# A minibinder against SsrA-binding protein

The binder covers a patch of bacterial SsrA-binding protein where several strands meet loops and short stretches of helix. Hydrophobic side chains and exposed backbone lie in the middle, bordered by charged residues.

Target sequence: MKVLNKNVRREFEILDTYEAGITLTGPEVKAIRTRGIKLDGSFVKIVGNEIHLINANIPIYEYADLENYDSKRTRKLLLHKKEILKLQSKLSQKPNLTIVPVSCYNKGSLIKLGIALGRGKKLWERKKVEKDTSEKRRMQKEVKEYLKK

Starting design, a helical minibinder of 72 residues: SELAEQLLAAVRAMPRGGVSTDALDELAESLPDREEMERVVAEVRRRVGDNDDLLASLYQIAWFLEKWLEEQ

Modelled complex:
Amino acid sequence: MKVLNKNVRREFEILDTYEAGITLTGPEVKAIRTRGIKLDGSFVKIVGNEIHLINANIPIYEYADLENYDSKRTRKLLLHKKEILKLQSKLSQKPNLTIVPVSCYNKGSLIKLGIALGRGKKLWERKKVEKDTSEKRRMQKEVKEYLKK
Amino acid sequence: SELAEQLLAAVRAMPRGGVSTDALDELAESLPDREEMERVVAEVRRRVGDNDDLLASLYQIAWFLEKWLEEQ
Repeated sequence: MKVLNKNVRREFEILDTYEAGITLTGPEVKAIRTRGIKLDGSFVKIVGNEIHLINANIPIYEYADLENYDSKRTRKLLLHKKEILKLQSKLSQKPNLTIVPVSCYNKGSLIKLGIALGRGKKLWERKKVEKDTSEKRRMQKEVKEYLKK
Repeated sequence: SELAEQLLAAVRAMPRGGVSTDALDELAESLPDREEMERVVAEVRRRVGDNDDLLASLYQIAWFLEKWLEEQ
């Protein structure tokens, strides 16, 4: 099983990649293997010396207790401290970097998360750069509205 | 062994969101080689039985320890 975060490669220039473990319950491991994980809209954040996967959706495993399951709970990732410090150092050196999940996959009997340092692409970098004035106005309006929210 | 007790404590804490990166790195640094890691993991495997949450946690921590040893 391998799930790709397809939107991330369109939205970000990928610089460095890292393999992280994910803290998962037994039912969540089974759910990922049978139903997958939704990585769109998810992101990675470092707080102190800890690193977290936020807003990733693991659907409930068919036989799990429905009343208490939060499919989008924050999940702690496993990286060694030296790797977390390296990420923090790189984030501090370049102002447009973020950490994004790029894939989720089996490695033997385990589930791993591929994460990456990515630089957010400008709107014109994601679309063909043209001197079409009406298209530029539409894109500028969309960006302006997005940034205000 | 003392290492097995440390690993078991980490395994039991992990489903509650509760083991620090510092504690895991300290455990990794205490392992002399892969053979001792495998013995310690096997000891804890026997003690956790068929608890799915603890098994998931054990094998993720085992990967973390193995990754440390390979990078030395």

All structures and binding effects here are predictions, since none of these binders has been made or tested. Each variant is compared with the working design, the best so far, and mutations always refer to the binder.

## The fourth helix and its neighbours

D52N/F64W changes Asp52, which forms a salt bridge with target Lys30, and Phe64, which rests on target Leu78, Leu79 and His80. Predicted recognition of the target is poorer. Trp64 adds a hydrogen bond to the target's Leu79 backbone, but neutral Asn52 gives up the salt bridge and binder Asp25 loses its contacts, losses that may outweigh the gain.

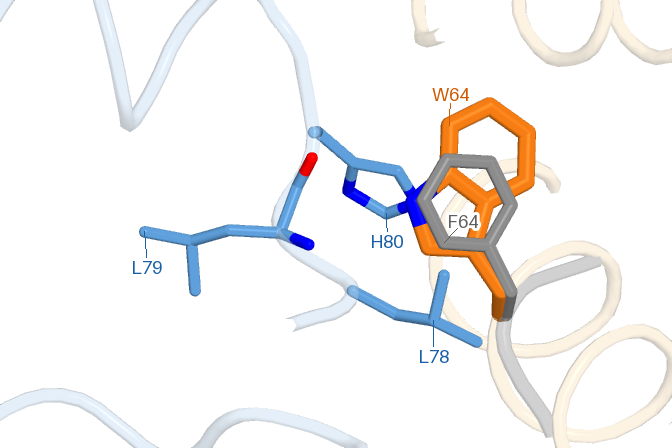
F64W beside target Leu78, Leu79 and His80, with the old side chain gray, the new one orange and target residues blue. The close-ups each come from a single predicted structure, whose polar contacts are dashed; the text counts only contacts that most of the models share.

L24I/D53Y/Q60A alters binder Leu24, which grazes target Leu78; Asp53, which meets target Thr25 and Gly26; and Gln60, which hydrogen-bonds to target Lys112 and the backbone of Ile22 and Ile111. The prediction is strongly affinity-reducing, and no reliable complex emerges. Alanine cannot make the glutamine's bonds, which is one plausible cause.

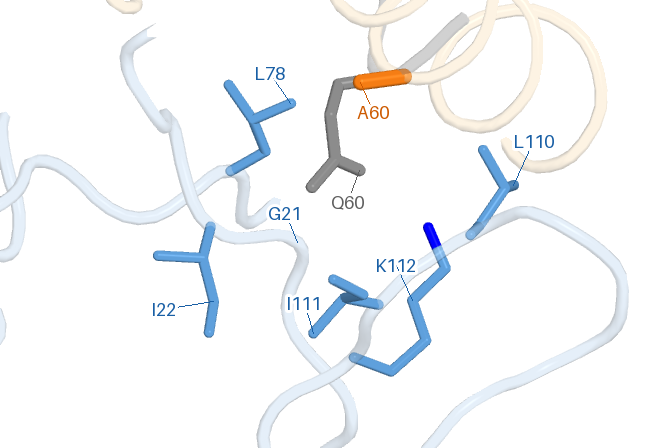
Q60A near target Ile22, Ile111 and Lys112.

A28L/D52N/F64L replaces Ala28, at the fringe of target His80, along with the salt-bridging Asp52 and aromatic Phe64. The binder is expected to hold the target far less firmly, and its placement is uncertain. Losing both a charge and a flat packing surface could account for this.

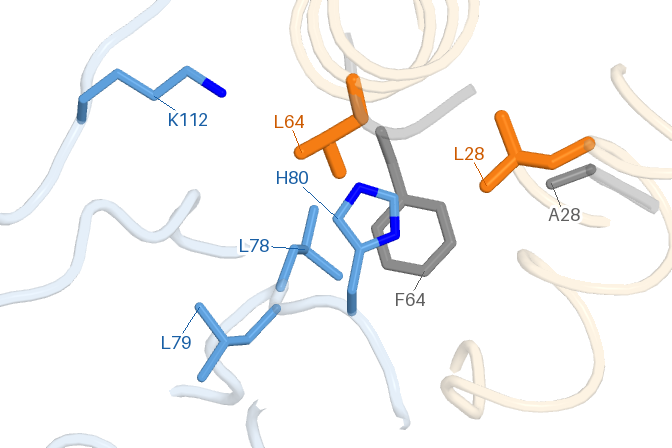
F64L and A28L with target Leu78, Leu79 and His80.

In T21F/A56E, the original Thr21 hydrogen-bonds to target Asn49 and Glu50, while Ala56 lies loosely against target residues 24–26 and Val29. Interaction is predicted to be strongly disfavoured. Phe21 packs against target Ile51, Leu78 and Ile84 but forfeits the hydrogen bonds, and binder Asp25 again disengages. Glu56 brings a charge against target Val29, probably a poor match.

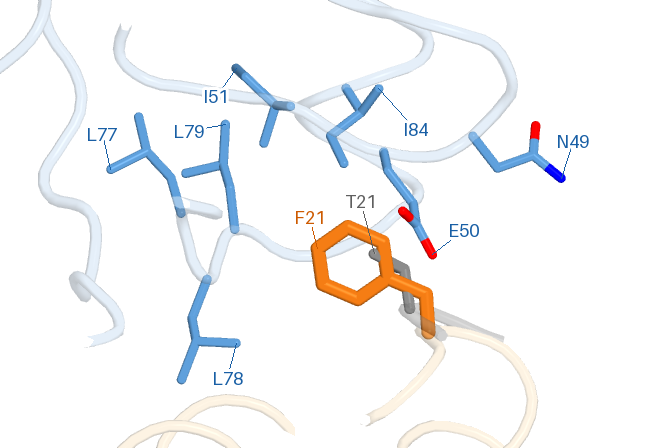
T21F among target Asn49, Glu50, Ile51 and Ile84.

L24M/A28L/F64V combines mutations at the binder's peripheral Leu24 and Ala28 with one at Phe64, over target Leu78 to His80. Modelled recognition is much poorer, with no dependable binding mode. Valine may be too short to cover that surface, although A28L is also shared with an earlier large loss.

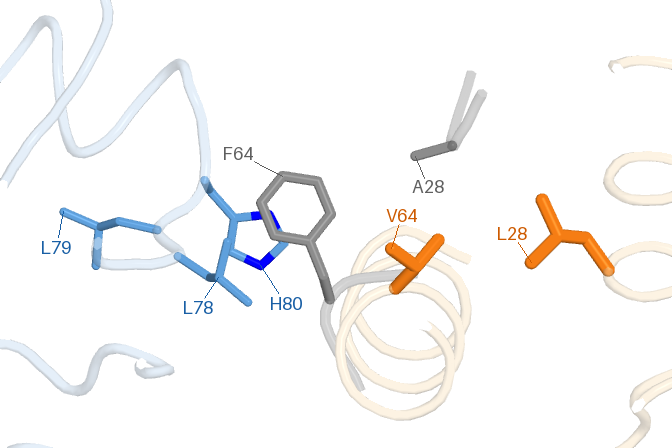
F64V and A28L facing target Leu78, Leu79 and His80.

G17Q/A56V enlarges Gly17, which brushes target Lys76, and the loosely fitted Ala56. The pair is predicted to enhance affinity and becomes the working design. Gln17 hydrogen-bonds to the backbone of target Thr74, and Val56 packs against target Leu24 and Val29. Valine plausibly fills this greasy recess better than alanine or glutamate, but either mutation could supply the gain.

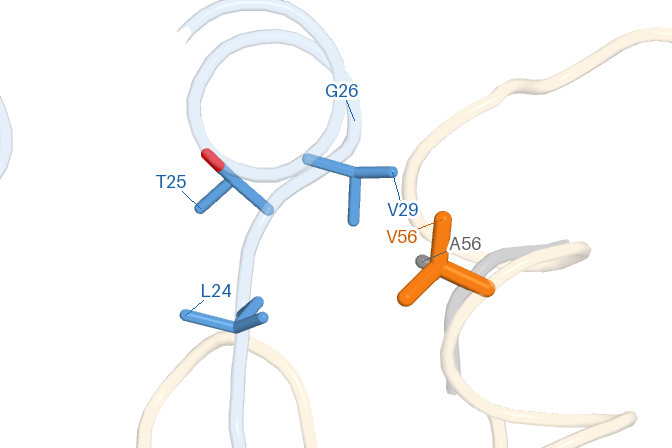
A56V beside target Leu24, Thr25, Gly26 and Val29.

## The strand face and the His80 loop

D53F/W63A/W68H changes Asp53, by target Thr25 and Gly26; Trp63, which spans target Glu19 to Gly21, Leu110 and Lys112; and Trp68, on target His80. The computed hold is far weaker, and the binder finds no trustworthy position. Target Gly21 leaves room for a broad ring, so alanine at 63 probably leaves that surface uncovered.

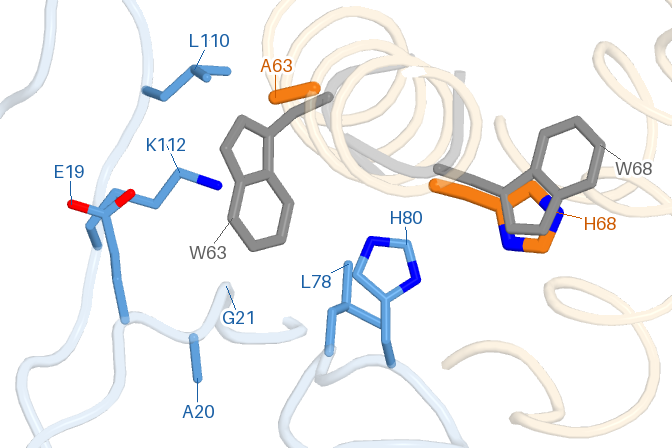
W63A and W68H with target Gly21, His80, Leu110 and Lys112.

F64W/K67R pairs the ring over target Leu78 to His80 with Lys67, which hydrogen-bonds to the target's Glu19 backbone and forms a salt bridge with its Glu83. Binding is expected to be heavily disfavoured. Arg67 keeps the salt bridge but not the backbone bond, and binder Asp25 loses its hydrogen bonds, while Trp64 again bonds to target Leu79. These shifts do not readily explain so large a decline.

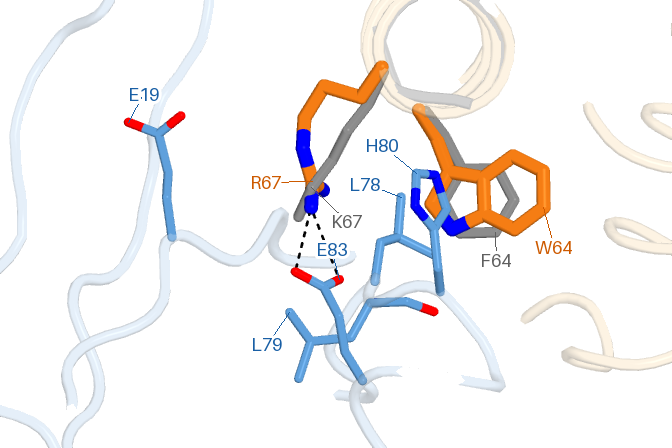
F64W and K67R with target Glu19, Leu79, His80 and Glu83.

Y59K/Q60F/K67H replaces Tyr59, lightly touching target Leu110, together with the hydrogen-bonding Gln60 and Lys67. Recognition is predicted to be far poorer, and the complex is ill defined. Phenylalanine offers the target's backbone no polar partner, and Lys59 adds positive charge to an already lysine-rich region; either might contribute.

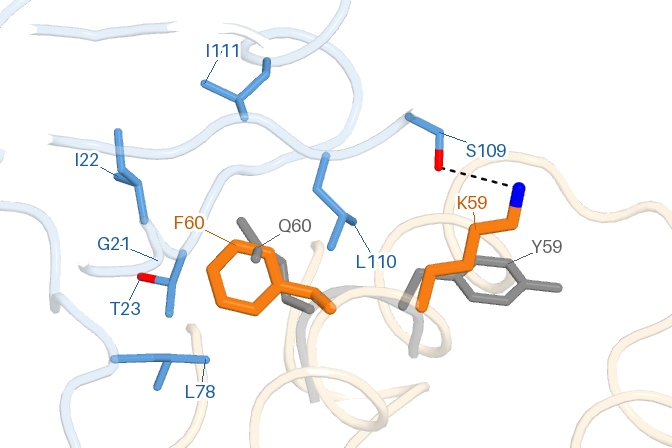
Q60F and Y59K near target Ile22, Leu110 and Ile111.

## The polar rim and the centre

T21N/D52N changes the binder residues paired with target Glu50 and Lys30, respectively. The computed effect is a large reduction in affinity. Asn21 keeps the Glu50 bonds and adds others to the backbone of target Leu77 and Leu79, yet the Lys30 bridge disappears and binder Asp22 sits close to the like charge of target Glu50. The extra hydrogen bonds apparently cannot offset these electrostatic costs.

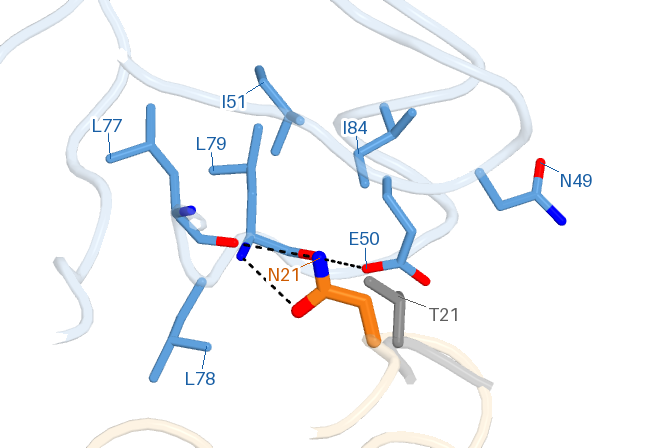
T21N with target Glu50, Leu77, Leu79 and Ile84.

Q60L/F64Q/K67G alters Gln60 at the target's strand backbone, Phe64 on its Leu78 to His80 stretch, and Lys67 by its Glu83. The binder is predicted to grip much less firmly, with no credible docking arrangement. Putting a nonpolar group against backbone and a polar one against leucine probably mismatches both sites.

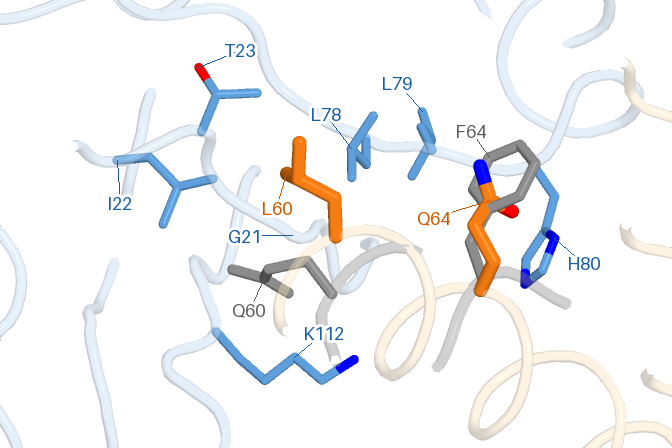
Q60L and F64Q near target Ile22, Leu78, His80 and Lys112.

M14D/D52S/D53E affects Met14, lying on target Thr23 and Leu78, and the aspartates facing target Lys30 and Gly26. The modelled interaction is strongly disfavoured. Neither Asp14 nor Ser52 keeps a stable contact, and Glu53 touches target Gly26 without the former hydrogen bond. Lost hydrophobic cover and lost polar pairing may both matter.

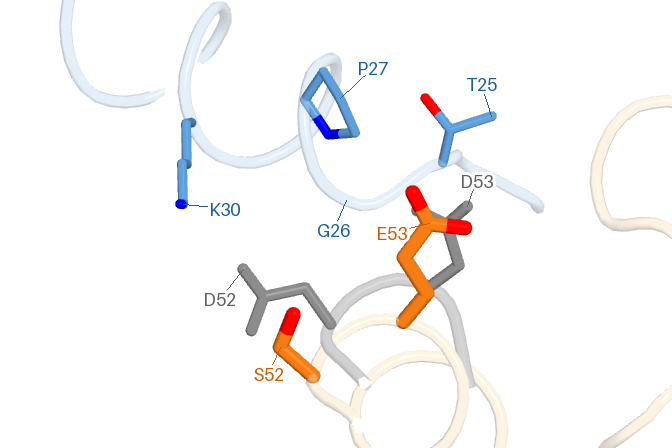
D53E and D52S beside target Thr25, Gly26 and Lys30.

D25Q/Y59G/F64W changes Asp25, hydrogen-bonded to target His80 and the Lys81 backbone; Tyr59, at the edge of target Leu110; and Phe64, on target Leu78 to His80. Predicted recognition is better, and this becomes the working design. Trp64 keeps the packing and bonds to the target's Leu79 backbone, Gln25 leans on target Lys81, and binder Glu71 bonds to target His80, although binder Lys67 loosens. Both earlier Trp64 variants disrupted Asp25's hydrogen bonds, so tryptophan may suit Gln25 better; no variant isolates that effect.

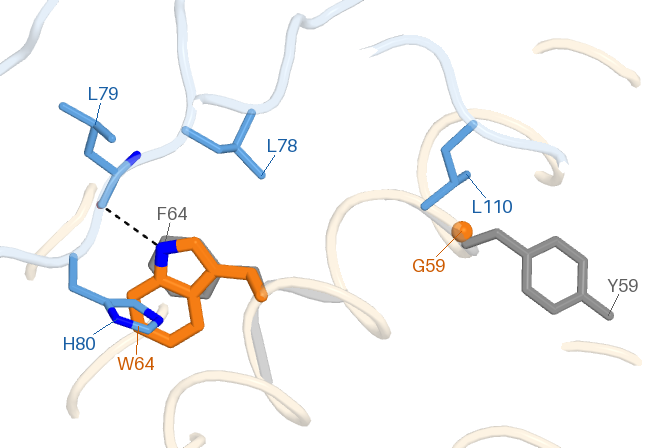
F64W and Y59G with target Leu78, Leu79, His80 and Leu110.

## Around target Leu78 and Lys81

M14Y/D22Y/W64H replaces Met14 on target Thr23 and Leu78, Asp22 in its salt bridge with target Lys81, and the newly installed Trp64. The prediction is sharply affinity-reducing and yields no convincing complex. Tyrosine lacks the charge for the bridge, and histidine likely covers less hydrophobic surface than tryptophan.

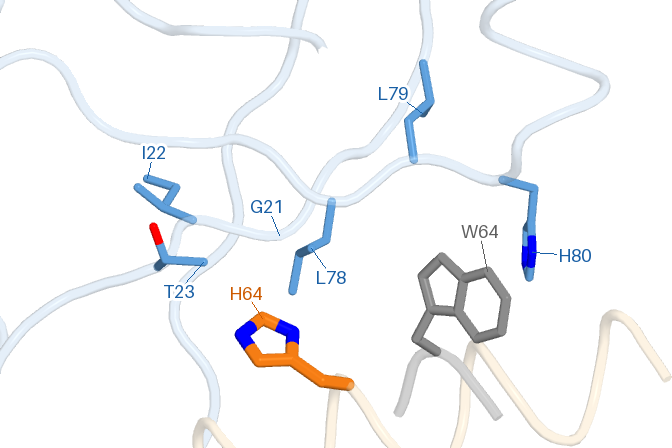
W64H near target Leu78, Leu79 and His80.

D22P/Q60M changes the same salt-bridging Asp22 and the Gln60 bonded to target Ile22, Ile111 and Lys112. The expected hold is far weaker, and the binding mode is unresolved. Methionine approximates glutamine's size without its amide, suggesting that shape alone is insufficient, though proline's removal of the charge confounds the comparison.

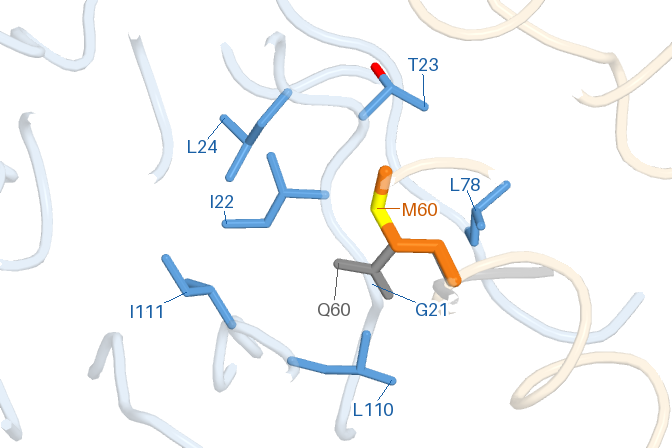
Q60M with target Gly21, Ile22 and Ile111.

W64H/K67V/W68E alters both tryptophans that contact target His80, plus Lys67, now only skimming target Glu19 and His80. Interaction is predicted to be greatly disfavoured, with no secure placement. Removing both large rings probably strips much of the packing from this loop.

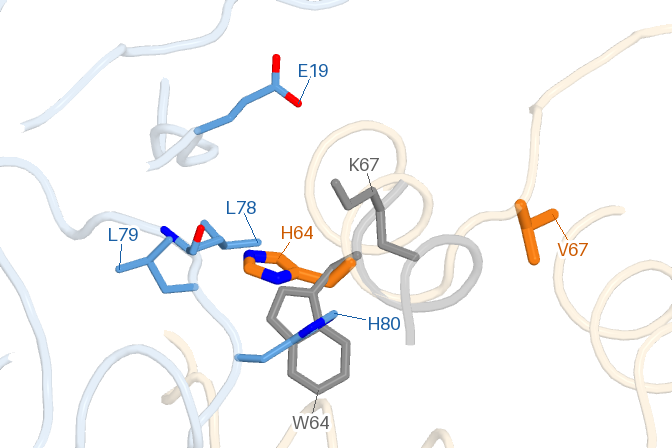
W64H and K67V, laid onto the earlier design's pose, with target Glu19, Leu78 and His80.

D22T/D52S replaces the aspartates that bridge to target Lys81 and Lys30. Computed recognition is much poorer. Thr22 and Ser52 make only glancing contacts and no other contacts change, which suggests that these lysines need charged partners rather than merely polar ones.

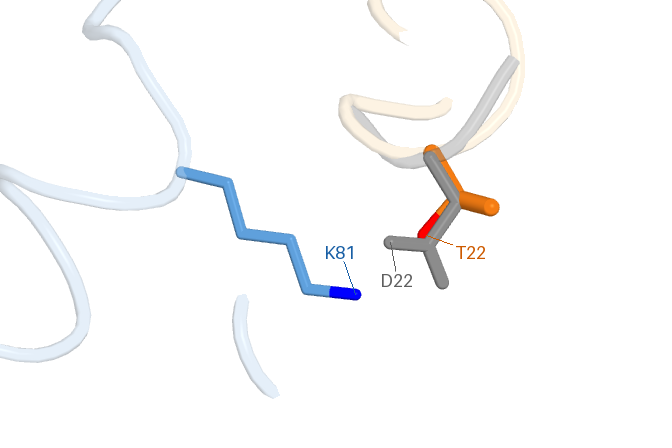
D22T beside target Lys81.

Q60W/E71W changes Gln60, at the target's strand backbone, and Glu71, which pairs with target His80 and Lys82. A large loss of affinity is predicted, and the binder cannot be placed reliably. A bulky ring may not fit the glutamine's site, and Trp71 cannot form a salt bridge.

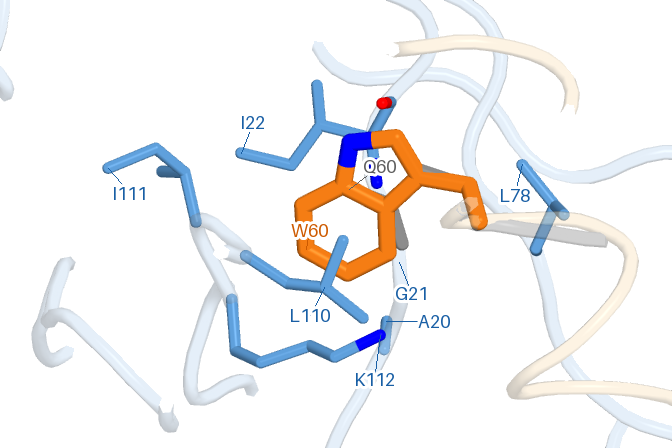
Q60W, laid onto the earlier design's pose, with target Ile22, Ile111 and Lys112.

## What the target asks of a binder

The best design carries G17Q/D25Q/A56V/Y59G/F64W. Its interface is modelled with confidence, and it is predicted to bind far better than the start.

Final sequence: SELAEQLLAAVRAMPRQGVSTDALQELAESLPDREEMERVVAEVRRRVGDNDDLLVSLGQIAWWLEKWLEEQ

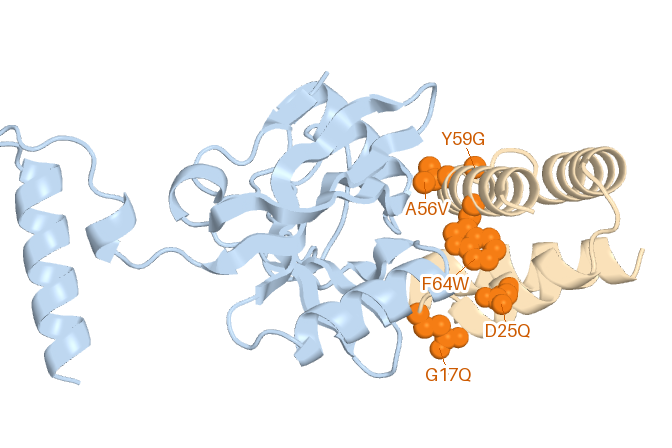
The whole final complex, with the target pale blue, the binder pale orange and the side chains that differ from the start as orange spheres.

Because mutations always came in groups, the preferences at single positions are inferences. At the centre, the predictions favour Gln60, whose amide can pair with the target's backbone; every variant replacing it loses a reliable complex. Around it they favour hydrophobic cover: Met14 on target Thr23 and Leu78, Val56 on target Leu24 and Val29, Trp63 across the target's strands, and Trp64 and Trp68 at its His80 loop. Trp64 is favoured only in the company of Gln25 and Gly59.

At the rim, the predictions favour acidic Asp52, Asp22 and Glu71 opposite target Lys30, Lys81 and Lys82, with small, polar Thr21 and Asp53 bonding to target Glu50 and Gly26. They argue against neutralizing those acids, shrinking the aromatic residues at 63, 64 and 68, placing charge against hydrophobic patches, or exchanging Gln60 for a nonpolar side chain.